Student: The target is Protein LURP-one-related 7 from Arabidopsis thaliana.

Target sequence: MADSETPYHPDPEDLRRIPVDLFASKKLPGLSSGDLGFADSSEHLVFILRKSSSSLKSLLDSSGVPLFSISRLHNGVWELHKGDVEKRKDLVLTVKRTSKRFSKTESEVSFAGESSENLVIKGVPFQKSCTIYSQDSIVAQTSLMYKLRQIYVGRSKFRLTIFPGSIDHSLVVAMVAIFLQG

Starting nanobody: ELQLVESGGGLVQAGGSLTVSCAASGFTFDDYAMGWSRQAPGKERELVAGITSGGSTYYADTVKGRFTISRDNAKNTLYLQMNSLKPEDTAMYYCAKDEYFGEWSSFDYWGQGTQVTVSG

Tutor: Nothing here comes from an assay; all structures and effects on binding are a model's predictions.

Student: Numbering each chain sequentially, what do the binder edits p.Asp31Glu, p.Tyr58Thr and p.Phe101Asp do?

Tutor: Their predicted effect is negative. Neither this variant nor the starting design has a reliable pose, so contacts cannot explain it. The start remains our template, the design that receives new edits.

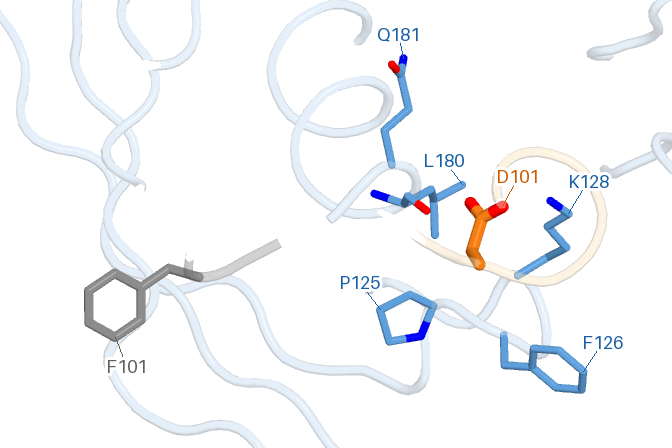
Binder edit p.Phe101Asp near target Phe126, Lys128 and Leu180, with the old binder overlaid on the new pose (old side chain gray, new orange, target blue). In every panel, a dashed line is a polar contact in that particular model; the text counts only contacts that most of the models share.

Student: What about p.Lys97Thr, p.Glu103Ser and p.Ser106Asp?

Tutor: These CDR3 edits are predicted to be beneficial, and the variant becomes the template. A credible pose appears: binder Asp106 forms a salt bridge with target Lys128 and lies against target Lys157, while binder Ser103 hydrogen-bonds to that same Lys128. Binder Thr97 makes no lasting contact. An acid between lysines plausibly helps, though no edit is isolated.

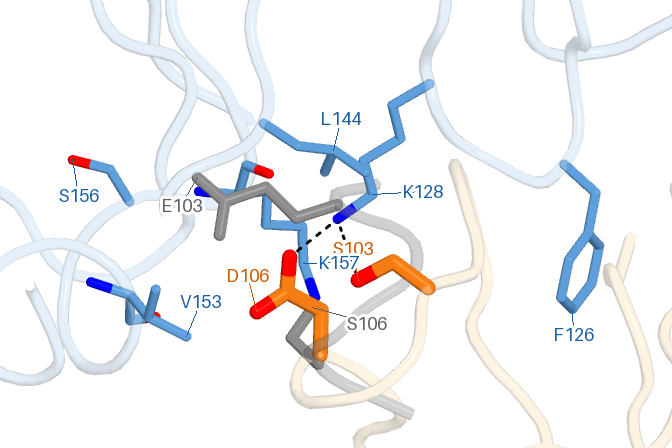
Edits p.Glu103Ser and p.Ser106Asp near target Lys128 and Lys157, with the old binder overlaid on the new pose.

Student: And p.Ser53Asn with p.Phe107Ala?

Tutor: The pair is predicted to destabilize the complex. In the template, Ser53 in CDR2 hydrogen-bonds to the backbone of target Gln181, and Phe107 in CDR3 rests on target Phe126. The variant cannot be placed reliably. Losing the aromatic contact may matter, but either edit could be responsible.

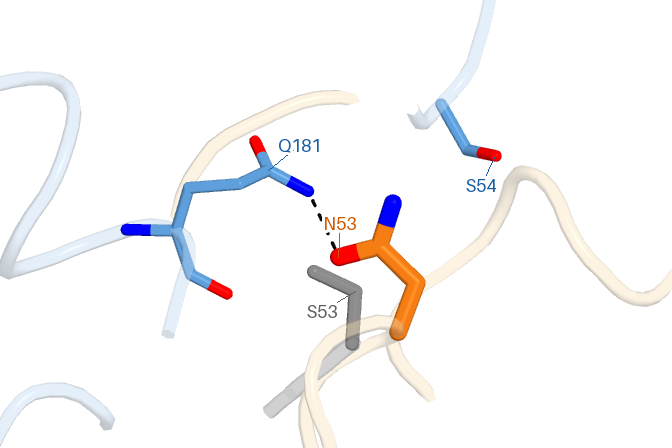
Edit p.Ser53Asn with target Ser54 and Gln181.

Student: How do p.Thr97Ala, p.Glu99Gln and p.Ser103Glu fare?

Tutor: The predicted effect is strongly positive, making this the template. Binder Gln99 hydrogen-bonds to the backbone of target Gly34, where glutamate leaned on target Lys51. The restored binder Glu103 replaces a hydrogen bond to target Lys128 with a salt bridge, while binder Ala97 has no steady contact. Elsewhere, binder Thr52 engages target Gln181, and binder Asp31 meets target Ser55. Charge pairing and closer seating may both contribute.

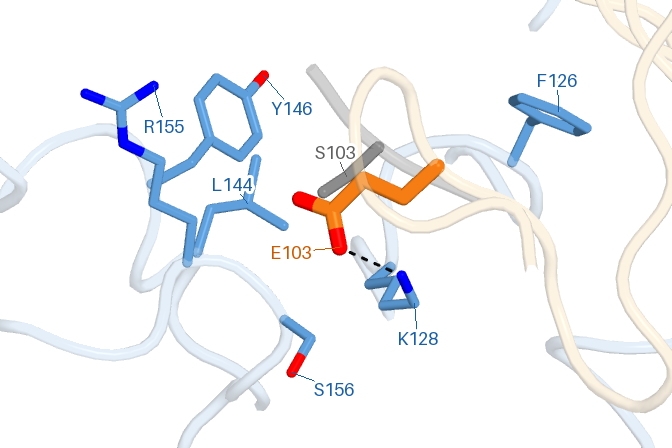
Edit p.Ser103Glu with target Phe126, Lys128 and Ser156.

Student: What happens with p.Gln99Tyr, p.Tyr100Leu and p.Ser105Thr?

Tutor: They are predicted to be slightly deleterious, so the template stays. Binder Leu100 still touches target Leu49 and Lys57, but lacks tyrosine's wider packing and its hydrogen bonds to the target backbone at Gly34 and Leu49. Binder Tyr99 settles against target Gly34 and Lys51, perhaps partly compensating. Binder position 105 has no steady contact either way.

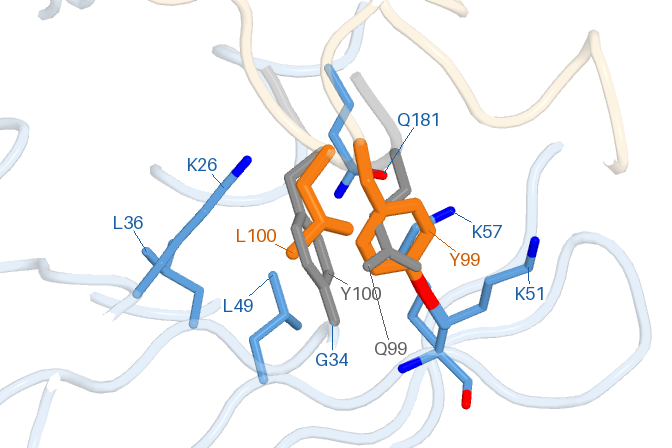
Edits p.Tyr100Leu and p.Gln99Tyr with target Gly34, Leu49, Lys51 and Lys57.

Student: Suppose we combine p.Thr52Leu, p.Gln99Phe, p.Tyr100Ile and p.Asp106Tyr?

Tutor: That is predicted to destabilize the complex greatly, and no dependable pose remains. The template's Thr52, Gln99 and Tyr100 all hydrogen-bond to the target backbone, which their nonpolar replacement side chains cannot do. That is a plausible cause, although replacing binder Asp106, which only grazes target Lys26 and Lys128, could also count.

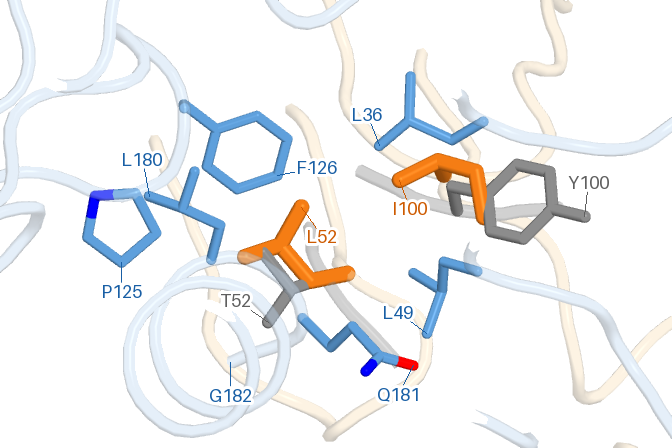
Edits p.Tyr100Ile and p.Thr52Leu with target Leu36, Leu49, Phe126 and Gln181.

Student: What of p.Gln99Ser, p.Glu103Asp and p.Asp106Glu?

Tutor: The predicted effect is negative. Binder Asp103 contacts target Ser156 instead of pairing with target Lys128, and binder Ser99 loses the bond to target Gly34. Binder Glu106 gains a salt bridge to target Lys27, but binder Phe101 and Phe107 come away from target Phe158 and Phe126, respectively. Charge is unchanged, so side-chain reach may matter.

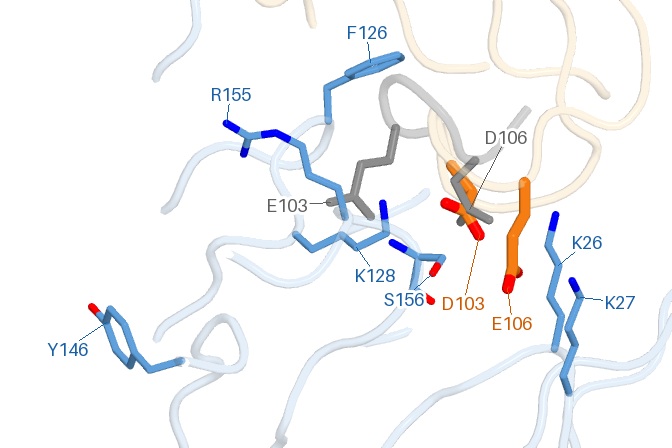
Edits p.Glu103Asp and p.Asp106Glu with target Lys27, Lys128 and Ser156.

Student: And p.Gly50Val, p.Ser53Asp, p.Phe101Tyr and p.Asp106Asn?

Tutor: This variant is predicted to be highly deleterious, and its placement is uncertain. The template's Phe101 sits in a largely hydrophobic patch including target Leu36, Phe158, Ala177 and Leu180, where a hydroxyl may be unwelcome. Binder Gly50 just brushes target Phe126, so valine might crowd it. Neither idea can be separated from the other edits.

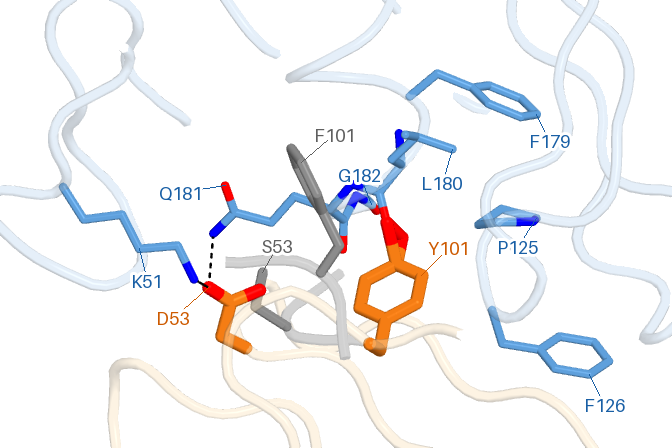
Edits p.Phe101Tyr and p.Ser53Asp with target Phe126, Leu180 and Gln181.

Student: What do p.Asp98Glu and p.Gln99Pro do?

Tutor: They are predicted to be deleterious. Binder position 98 switches its salt bridge from target Lys26 to Lys128, against which binder Glu103 stops packing. Binder Pro99 loses the hydrogen bond to target Gly34 and may also constrain the loop.

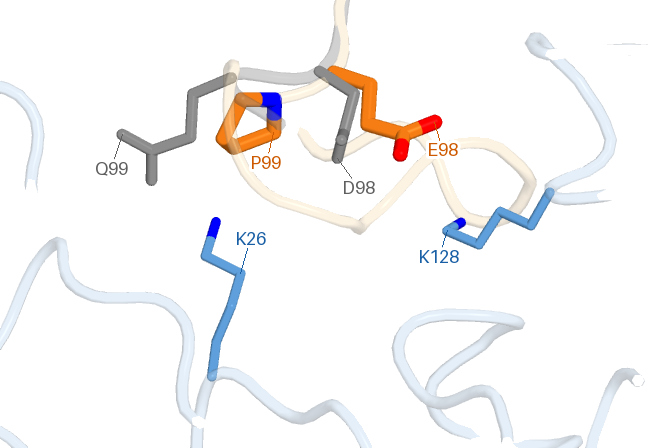
Edits p.Gln99Pro and p.Asp98Glu near target Lys26 and Lys128, with the old binder overlaid on the new pose.

Student: How about p.Phe27Arg, p.Ser53Glu, p.Tyr100Trp and p.Trp104Leu?

Tutor: Together they are predicted to stabilize the complex greatly, and this becomes the template. Binder Glu53 keeps the backbone-to-backbone bond with target Gln181, adds salt bridges to target Lys57 and Arg72, and lies against target Trp78. Binder Trp100 retains the bond to target Gly34 and spreads over target Leu36, Leu49, Arg50, Lys51 and Lys57. Binder Arg27 and Leu104 have no steady contacts. A long acid and a broad ring seem to suit this basic, partly hydrophobic surface, but the credit belongs to the set.

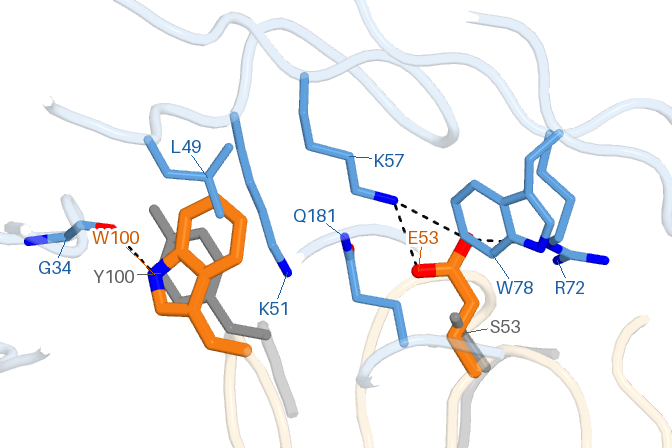
Edits p.Tyr100Trp and p.Ser53Glu with target Gly34, Leu49, Lys57, Arg72 and Trp78.

Student: What follows from p.Gly50Val, p.Asp98Tyr and p.Gln99Glu?

Tutor: A strongly negative predicted effect, with no trustworthy pose. Tyrosine cannot reproduce binder Asp98's salt bridge to target Lys26, and glutamate adds charge where binder Gln99's backbone bonds to target Lys51. Both variants with binder Val50 fare very badly, which casts suspicion on it without isolating it.

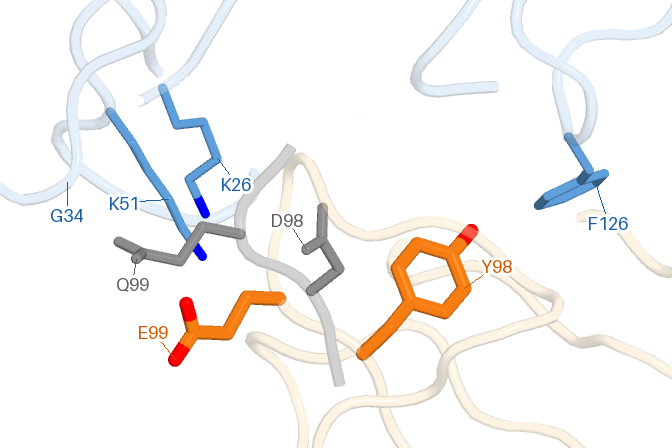
Edits p.Gln99Glu and p.Asp98Tyr with target Lys26, Gly34 and Lys51.

Student: And p.Gly35Ala, p.Glu103Thr and p.Leu104Trp?

Tutor: They are predicted to be neutral and are not kept. Binder Thr103 gives up salt bridges to target Lys26 and Lys128, while binder Trp104 gains packing against target Met145 and Tyr146, so the changes may cancel. Binder Ala35 only skims target Phe126.

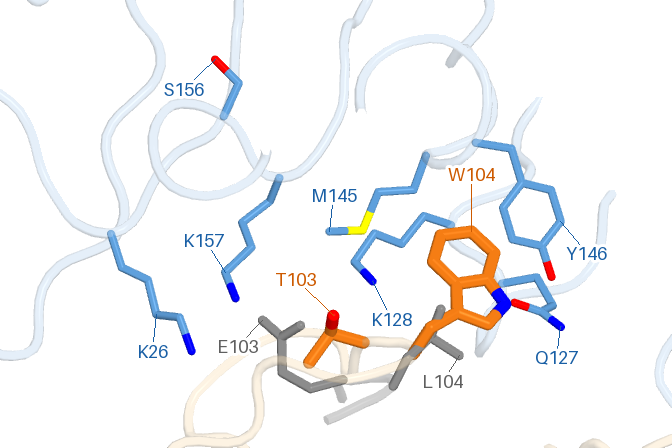
Edits p.Glu103Thr and p.Leu104Trp with target Lys26, Lys128, Met145 and Tyr146.

Student: What does p.Asp31Asn do alone?

Tutor: The predicted effect is negligible, and the template stands. This CDR1 residue loses its salt bridge to target Lys51, keeps its backbone bond there, and gains a hydrogen bond to the backbone of target Ser54. Its charge appears dispensable, though contacts elsewhere shift too.

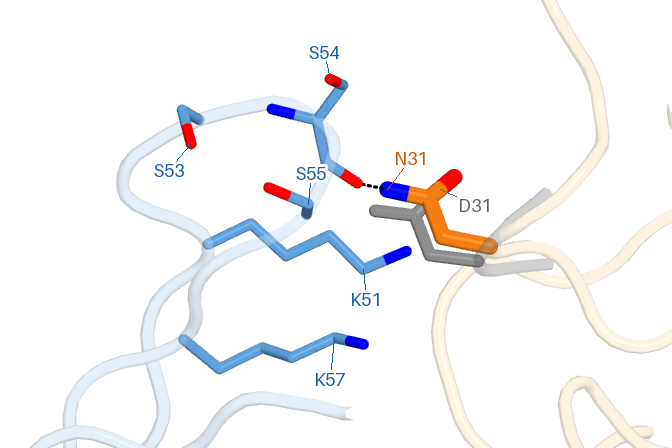
Edit p.Asp31Asn with target Lys51 and Ser54.

Student: What about p.Gly35Ala, p.Glu103Tyr and p.Leu104Trp?

Tutor: The predicted effect is probably negative, so these are not kept. Binder Tyr103 trades the salt bridges for packing on target Lys128 and Leu144 and a bond to the backbone of target Met145. Binder Trp104 makes only glancing contact, and binder Phe101 leaves target Ala177. Only position 103 differs from the neutral threonine variant, so tyrosine's bulk may prevent the tryptophan from compensating.

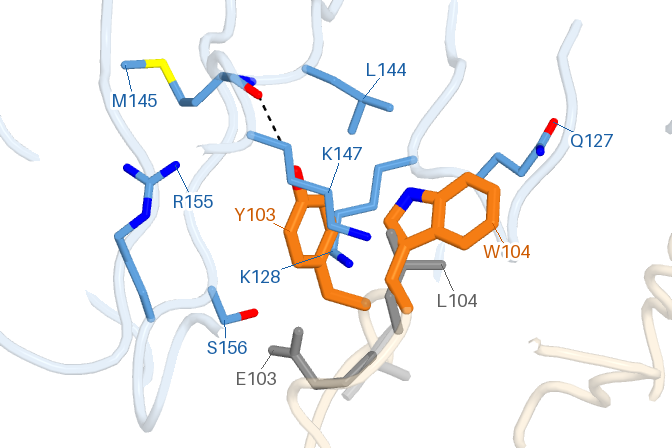
Edits p.Glu103Tyr and p.Leu104Trp with target Lys128, Leu144 and Met145.

Student: Which design is best overall?

Tutor: The current template, predicted to bind far better than the start. It carries p.Phe27Arg, p.Ser53Glu, p.Lys97Ala, p.Glu99Gln, p.Tyr100Trp, p.Trp104Leu and p.Ser106Asp, and its interface is modelled with confidence.

Final sequence: ELQLVESGGGLVQAGGSLTVSCAASGRTFDDYAMGWSRQAPGKERELVAGITEGGSTYYADTVKGRFTISRDNAKNTLYLQMNSLKPEDTAMYYCAADQWFGELSDFDYWGQGTQVTVSG

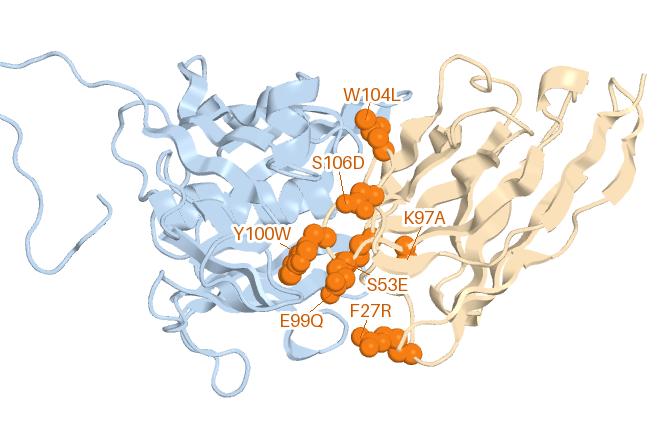
The whole final complex, with the target pale blue, the binder pale orange and side chains that differ from the start as orange spheres.

Student: So what does this target want from a binder?

Tutor: The predictions favor an aromatic core surrounded by acids. Binder Trp100 covers target Leu36 and Leu49, binder Phe101 meets the patch around target Phe158 and Leu180, and binder Leu47, Tyr58 and Phe107 gather around target Phe126. Among the acids, binder Glu53 pairs with target Lys57 and Arg72, binder Asp98 and Asp108 with target Lys26, and binder Glu103 with target Lys26 and Lys128. Polar binder residues Thr52 and Gln99 add hydrogen bonds.

Binder position 31 tolerates asparagine, and 103 tolerates threonine alongside Ala35 and Trp104. Judging from combined edits, the predictions disfavor valine at binder position 50, aliphatic residues at 100, added polarity at 101, and replacing Asp98, Gln99 or Phe107.